# Minibinder interface with a Pseudonocardiaceae DUF2020 protein

Target sequence: MRRVLPALLAAAALAGCSAQPAPEAPPSPSAPATTAVQLPPEPTPARAAPCPYLENSFVADSNGQRVSKVEISADQPHPTCFFYALSGKLQLTVRVYTGDPAVAKALVDQAAPVATSNPAAEPPGWQGGYASKPDGAVYAVARDGTAVIVTTNQQQTVKARTVARQAISRL

Starting binder sequence: DYEKYYRLYNSPDFDQELFRRERPEYLENYRRASPEQQFRVFRRNFHYFYLDKYPEKRRENFPEYYQ

Co-folded model of the target and the binder:
């Protein structure tokens, strides 16, 4: 069944700049009927409390903004953390999901869509994506049913990555 | 770095058929993407597959992940 590969290989010059249609794998009747992964709701702040994975000073140093307040979501065992700037606006969030590996990956791809993000693979064993946006940046990675998703109001994606790596080290 | 991904994808050691089978959402994402986005769709899906299936080649071909 490998005789299809040569044609696809030529089209794998996914240069994006070519209008030449890529050879498609044969459509699978089951692909569009794949059970949709149900995602948990977006977490919301539930109470003021310290973030279990991150100290305020680390976030302030990494993101370049003093932390005025921290709130956490009700999720267990790993709440989402909401870090606020002196202005009162949200500066950075750290979401942690633990559960189904398919959900973890879907949350990462929701936060860093495959069409508009760059590959992320730090720390070793974690995979996902990162992107800069007009209003900030995201670094989102998952491993074995755990997802860590950092958003920041800063456009430098390295700031989100630095926080994500620290949070992961404290899990 | 389009040229790196083209070389790896076309290498004799890379199983293109397994890639498509293990990344079923790749075809849908690619089909829906604009021409300008198609390389990014390929690259993200390639990374999901390659780093899992070829761990011994990861350090050689993606040394930036070992900083």
């Amino acid at each position: 069944m490998r005789r299809v590969l040569p044609a696809l290989l030529a089209a794998a010059a996914l240069a994006g700049c070519s209008a030449q249609p890529a050879p498609e794998a044969p459509p699978s009747p089951s692909a569009p009927a794949t059970t949709a992964v149900q995602l948990p709701p977006e977490p919301t702040p539930a109470r003021a409390a310290p973030c279990p994975y991150l100290e305020n000073s680390f976030v302030a140093d990494s993101n370049g903004q003093r932390v005025s307040k921290v709130e956490i979501s009700a999720d267990q065992p790993h709440p989402t953390c909401f870090f606020y700037a002196l202005s009162g606006k949200l500066q950075l969030t750290v979401r942690v999901y633990t559960g189904d590996p398919a959900v973890a990956k879907a949350l990462v791809d929701q936060a860093a869509p495959v069409a508009t993000s760059n590959p992320a693979a730090e720390p070793p064993g974690w995979q996902g994506g990162y992107a800069s946006k007009p209003d900030g940046a995201v670094y989102a990675v998952a491993r074995d049913g755990t997802a860590v998703i950092v958003t920041t109001n800063q456009q430098q994606t390295v700031k989100a990555r630095t926080v994500a790596r620290q949070a992961i080290s404290r899990l | 770095d389009y040229e790196k991904y083209y070389r790896l994808y076309n290498s004799p050691d890379f199983d293109q058929e397994l890639f498509r089978r293990e990344r079923p959402e790749y075809l849908e994402n690619y089909r829906r993407a604009s021409p300008e986005q198609q390389f990014r769709v390929f690259r993200r899906n390639f990374h999901y597959f390659y780093l899992d299936k070829y761990p011994e080649k990861r350090r050689e071909n993606f040394p930036e992940y070992y900083q």

The target is a DUF2020 domain-containing protein from Pseudonocardiaceae, and the binder is a helical minibinder of 67 residues. Binder helix 4 lies along the target loop from Ala112 to Gly128 and reaches Lys105 and Asp109 on a neighbouring target helix. Binder helix 5 and the tail after it meet target Ala121 and Glu122, while binder helices 2 and 3 touch a proline-rich target segment around Ala22 and Ala25.

All structures and binding outcomes here are computational predictions, and none comes from an experiment. Each round mutates the parent sequence, meaning the best-ranked binder so far.

## Helix 4 and the binder's tail

Round 1 tests p.Arg40Leu/p.Leu51Val, and predicted binding is much weaker. In the parent, binder Arg40 rests against target Ala115 and Thr116 and hydrogen-bonds to Asn118, while binder Leu51 lies against target Gln127. The variant cannot be placed reliably on the target. Leucine lacks arginine's hydrogen-bonding group and valine has less reach than leucine, so either mutation could be responsible.

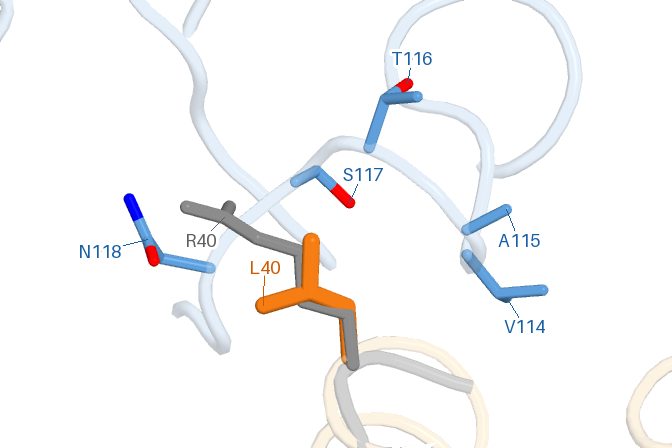
Binder p.Arg40Leu is overlaid on the parent's pose, with the old side chain in gray, the new one in orange and target Val114 to Asn118 in blue. Here and below, any dashes link polar atoms that lie close in one sampled model; the description keeps to bonds found in a majority of the models.

In round 2, p.Glu64Asn ranks far worse. Glu64, in the binder's tail, only grazes target Glu122, and the asparagine variant has no dependable binding pose. The mutation removes a negative charge, but so faint a contact does not explain the size of the loss.

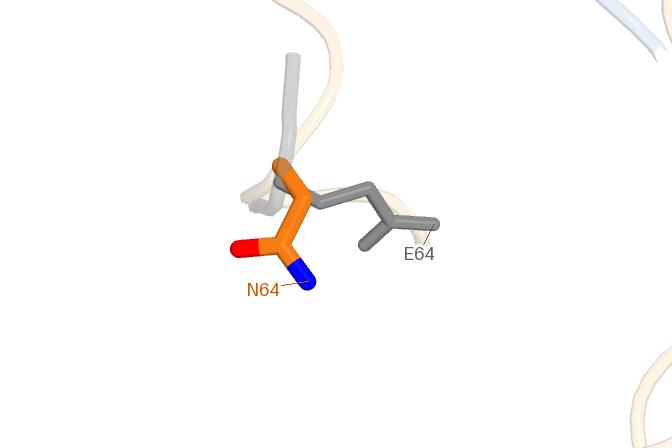
Binder p.Glu64Asn is shown on the parent's pose, with no target residue near enough to draw.

Round 3 introduces p.Arg44Ala, which is expected to hurt binding severely. Arg44, on binder helix 4, forms a salt bridge with target Asp109 and hydrogen-bonds to Ser117 and the backbones of Ala112 and Gly128. It also packs against target Val114, Pro119, Gly128 and Gly129. With alanine, no convincing complex emerges, probably because a methyl group cannot link the target's helix and loop as the long, charged arginine does.

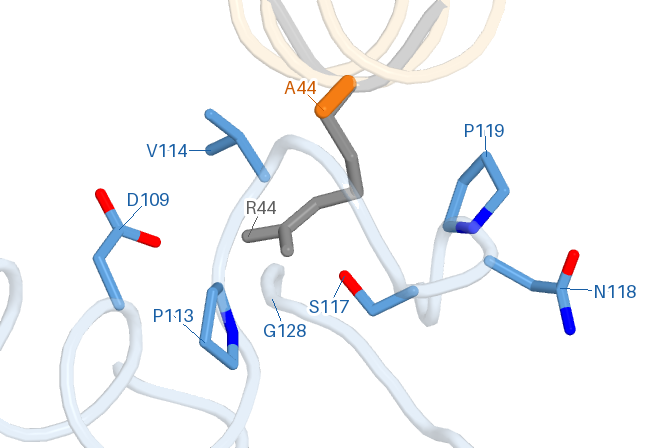
Binder p.Arg44Ala is laid onto the parent's pose among target residues including Asp109, Val114, Ser117 and Gly128.

The round 4 pair, p.Asn10Asp/p.Arg43Val, is far inferior by the score. Asn10 on binder helix 1 has no consistent target contact, whereas binder Arg43 hydrogen-bonds to target Asn118 and leans on Pro119. The variant's placement is uncertain. Valine cannot supply that side-chain bond and is less suited to a helix, although the added charge at position 10 may also matter. The starting design remains the parent.

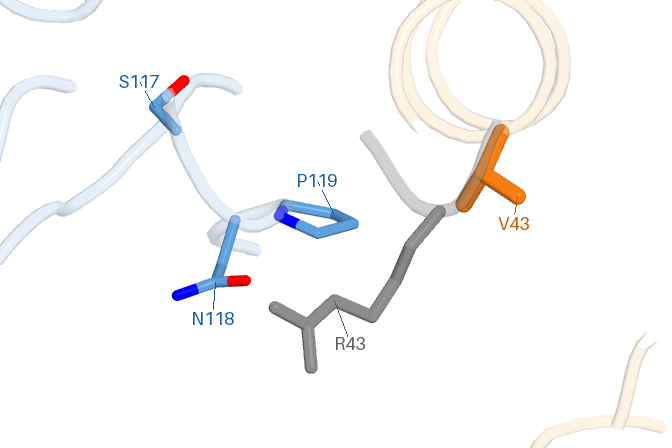
Binder p.Arg43Val appears beside target Ser117, Asn118 and Pro119.

## Helix 2 and the contacts near target Ala121 and Gln127

Round 5 makes p.Arg20Tyr, and predicted binding is stronger. Arg20 on binder helix 2 lies against target Ala25, while the tyrosine finds no steady partner in this model. The swap replaces a flexible positive side chain with a neutral aromatic one, but the contacts do not account for the gain. Tyr20 is carried forward.

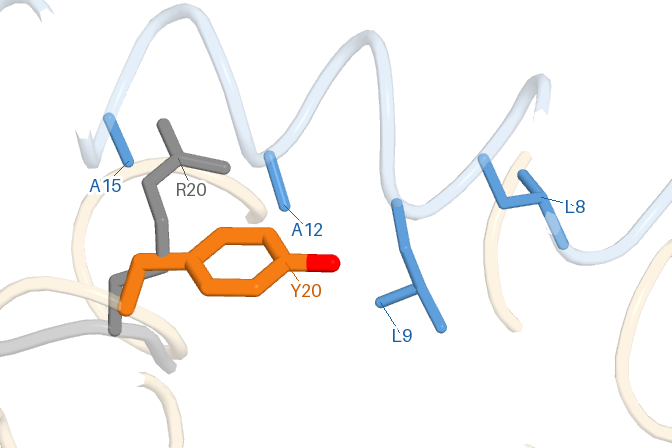
Binder p.Arg20Tyr is shown near target Leu8, Leu9, Ala12 and Ala15, with the old binder laid onto the new pose.

With p.Tyr65Phe in round 6, the design ranks far worse. Tyr65 in the binder's tail packs against target Ala121, and the phenylalanine variant yields no trustworthy pose. Only the hydroxyl is removed, which suggests that it matters, yet the parent shows no hydrogen bond from it to the target that would explain why.

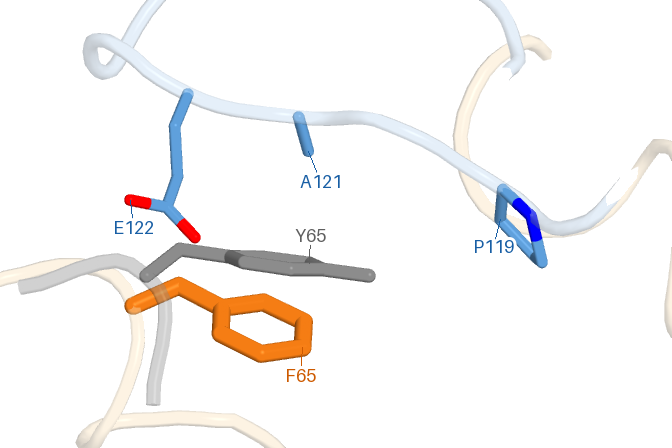
Binder p.Tyr65Phe is overlaid on the parent's pose next to target Pro119, Ala121 and Glu122.

Round 7 combines p.Asn45Tyr/p.Leu51Gln, and modelled binding weakens sharply. Both positions are on binder helix 4, where Asn45 makes no lasting target contact and Leu51 touches target Gln127. The variant does not dock convincingly, and this round alone cannot separate the added bulk at position 45 from the added polarity at 51.

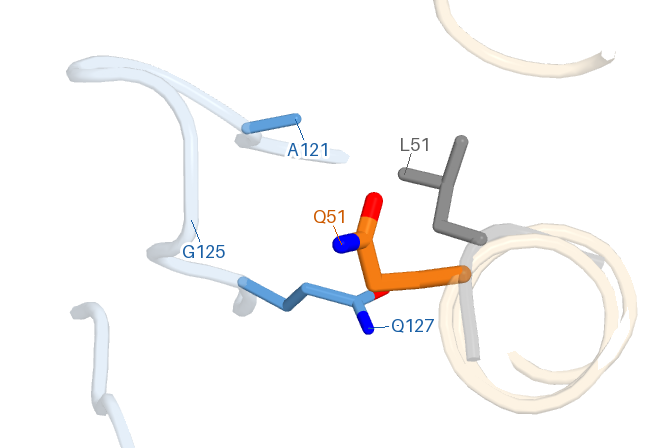
Binder p.Leu51Gln is set on the parent's pose by target Ala121, Gly125 and Gln127.

Round 8 takes p.Leu51Gln alone, which is far inferior by the score. Binder Gln51 still packs against target Gln127, but the pose shifts. Binder Tyr65 gains contact with target Pro119, while binder Arg40 loses its packing against target Thr116 and its hydrogen bond to Asn118. In this background, glutamine appears to unsettle contacts further along helix 4.

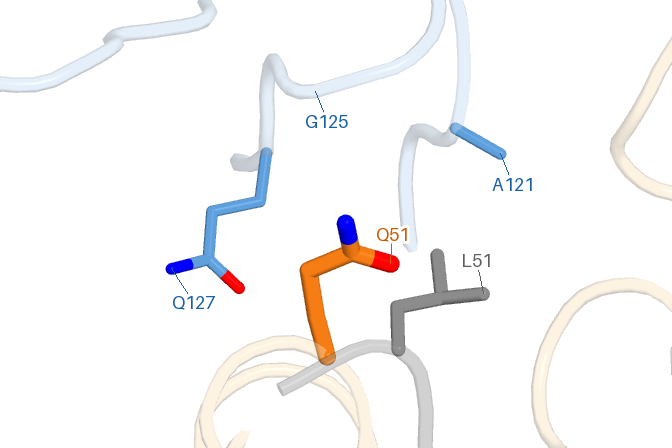
Binder p.Leu51Gln is drawn with target Ala121, Gly125 and Gln127.

In round 9, p.Tyr20Lys/p.Asp52Lys is expected to hurt binding greatly. Binder Tyr20 has no steady target partner, and binder Asp52 only brushes target Gln127. No reliable complex is predicted for the variant. Its shift toward positive charge could be unfavourable, but the contacts single out neither mutation. The parent still carries only p.Arg20Tyr.

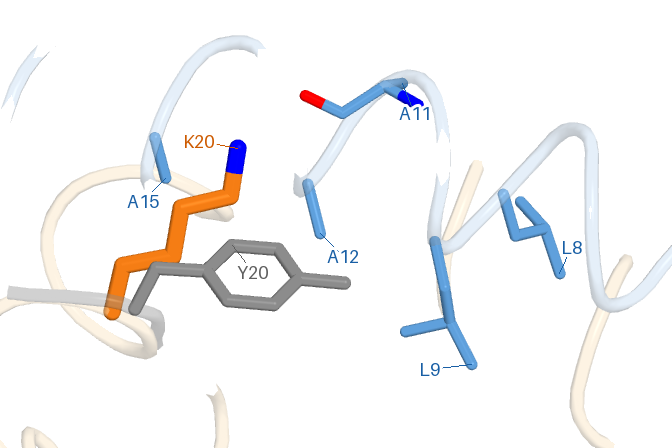
Binder p.Tyr20Lys is placed on the parent's pose near target Leu8, Leu9, Ala11, Ala12 and Ala15.

## Helices 4 and 5 along the target loop

Round 10 tests p.Leu51Gln/p.Arg58Phe, and the design ranks better. The pose shifts, and binder Gln51 keeps leucine's contact with target Gln127 while adding a hydrogen bond to the backbone of target Trp126. On binder helix 5, Arg58 only skims target Gly125 in the current parent, whereas Phe58 packs against target Ala121.

Gln51 alone ranks far worse on this same parent, so Phe58 makes the difference when glutamine is present. Its ring may seat the binder where the amide can reach the target backbone. Phe58 is not tested with Leu51, and both mutations enter the parent sequence.

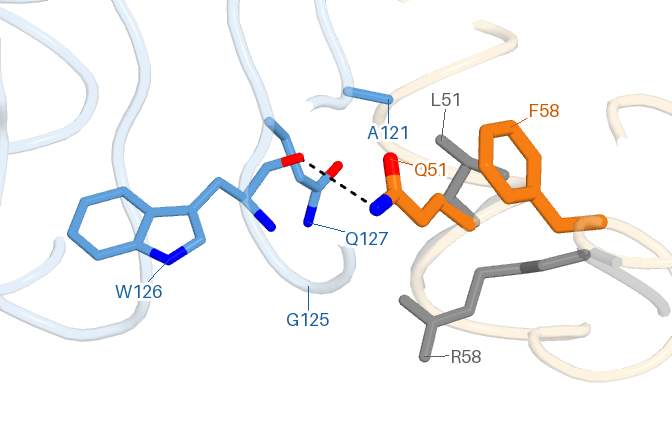
Binder p.Leu51Gln/p.Arg58Phe is shown with target Ala121, Gly125, Trp126 and Gln127, with the old binder laid onto the new pose.

For p.Phe58Met in round 11, predicted binding is weaker. Methionine makes only glancing contact with target Ala121 and Gln127, and binder Gln51 loses its bond to the target Trp126 backbone. Hydrophobicity alone seems insufficient: a rigid ring may support this arrangement better than flexible methionine or arginine. Phe58 stays.

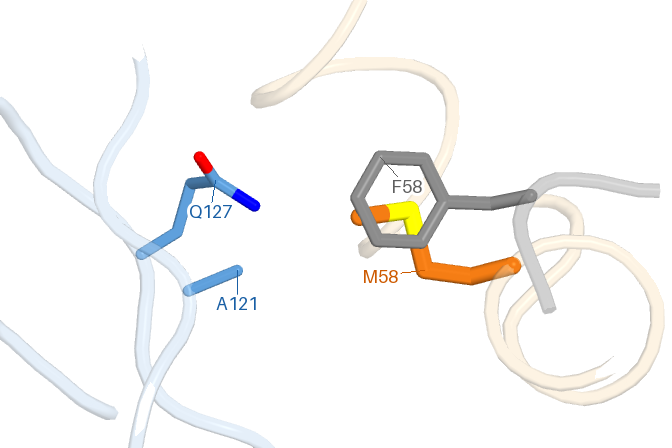
Binder p.Phe58Met appears alongside target Ala121 and Gln127.

Round 12 brings p.Arg40Ile, which ranks far worse. Binder Arg40 packs against target Ala115 and Thr116, while isoleucine scarcely reaches the target stretch from Val114 to Ser117. Binder Gln37 also loses contact with target Ala115, and binder Arg44 no longer packs against target Gly128 and Gly129. A long polar side chain seems to help seat helix 4, which is consistent with the Leu40 variant in round 1.

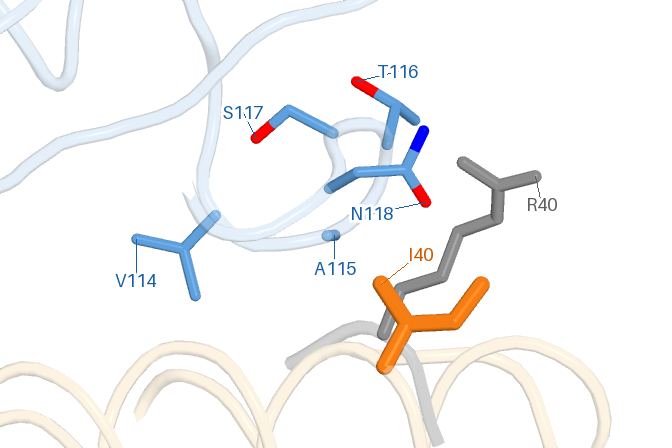
Binder p.Arg40Ile faces the target stretch from Val114 to Asn118.

In round 13, p.Gln51Asn/p.Tyr65Met gives much weaker computed binding. In the parent, binder Gln51 engages target Trp126 and Gln127, and binder Tyr65 lies against target Ala121 and Glu122. The variant has no well-supported pose. Asparagine may be too short for the backbone hydrogen bond, and methionine lacks tyrosine's flat ring, but their effects cannot be separated. Neither is kept.

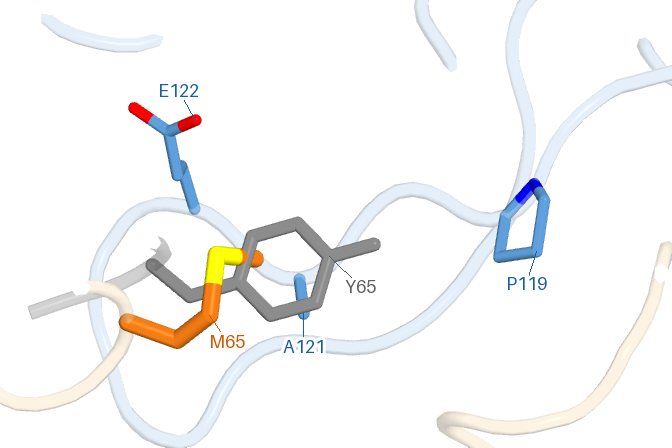
Binder p.Tyr65Met is overlaid on the parent's pose beside target Pro119, Ala121 and Glu122.

## The target's proline-rich segment and the Gln127 edge

Round 14 introduces p.Leu27Ala, which is superior by the score. Leu27 on binder helix 3 has no consistent target contact, while alanine lightly touches target Ala25, Pro26 and Ser28. Nearby, binder Tyr30 gains a hydrogen bond to the backbone of target Pro23. The smaller side chain plausibly lets this target segment settle closer. Ala27 joins the parent sequence.

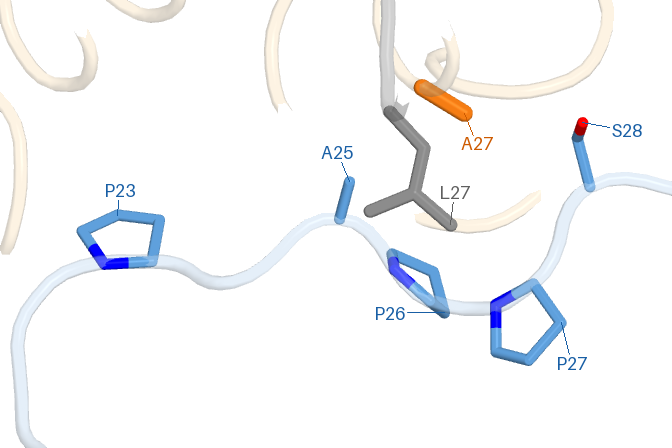
Binder p.Leu27Ala is drawn with target Pro23, Ala25, Pro26, Pro27 and Ser28.

The round 15 pair, p.Tyr6Phe/p.Tyr26Arg, is expected to hurt binding badly. Binder Tyr6 rests against target Gln20 and binder Tyr26 against target Ala25, but the variant cannot be positioned with confidence. Losing the hydroxyl at position 6, trading a ring for a charge at 26, or both could be responsible.

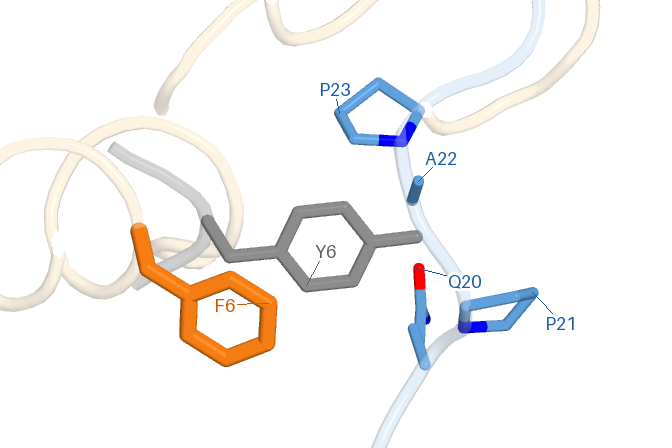
Binder p.Tyr6Phe is laid onto the parent's pose near target Gln20, Pro21, Ala22 and Pro23.

Round 16 makes p.Asp52Thr, and the design ranks far worse. Asp52 on binder helix 4 hardly contacts target Gln127, whereas threonine hydrogen-bonds to it. Elsewhere, binder Tyr30 loses its bond to the target Pro23 backbone. That loss, the missing charge or threonine's lower helix propensity may outweigh the local gain, and Asp52 is retained.

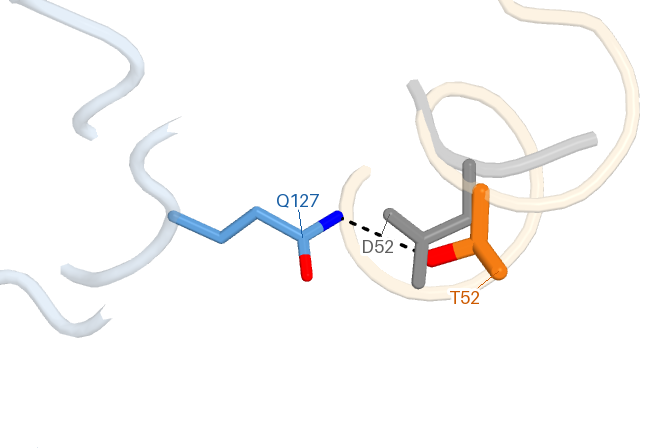
Binder p.Asp52Thr is shown next to target Gln127.

## The whole interface

The best design comes from round 14 and carries p.Arg20Tyr/p.Leu27Ala/p.Leu51Gln/p.Arg58Phe. It ranks far better than the start, and its interface is predicted with confidence.

Final binder sequence: DYEKYYRLYNSPDFDQELFYRERPEYAENYRRASPEQQFRVFRRNFHYFYQDKYPEKFRENFPEYYQ

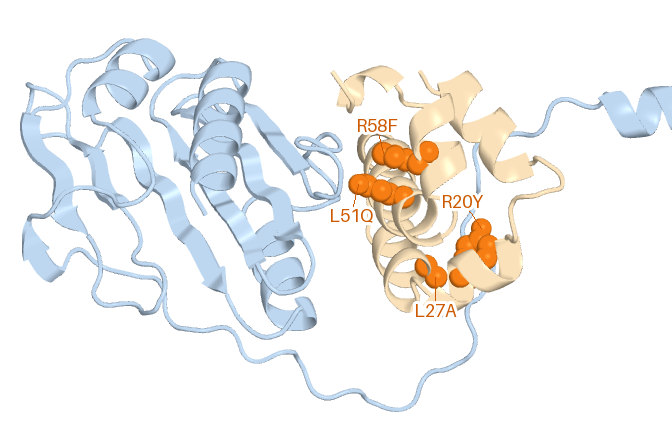
The whole final complex shows the target in pale blue and the binder in pale orange, with side chains that differ from the start as orange spheres.

The predictions favor a binder anchored by helix 4, with long, hydrogen-bonding side chains facing the target loop. Binder Arg44 joins target Asp109 to the loop backbone, binder Arg40 and Arg43 bond to target Asn118, and binder Tyr48 also bonds to Asp109. Further along, they favor binder Gln51 paired with aromatic Phe58, which engage the target's Trp126 backbone and Ala121 respectively, with tyrosine kept at binder position 65.

Against the target's proline-rich segment, the favored surface is a small residue at binder position 27 surrounded by aromatic rings. In the final model, binder Tyr2, Tyr20 and Tyr30 hydrogen-bond to the target backbone at Ala22, Glu24 and Pro23 respectively, while binder Tyr6, Tyr9, Tyr26 and Phe42 provide packing.

The predictions argue against shortening binder Arg40 or Arg44 to nonpolar residues, and against using Gln51 without Phe58. They also disfavor p.Asp52Thr, p.Glu64Asn and p.Tyr65Phe, so neither a faint contact nor a conservative substitution is a sign that a position can be changed freely.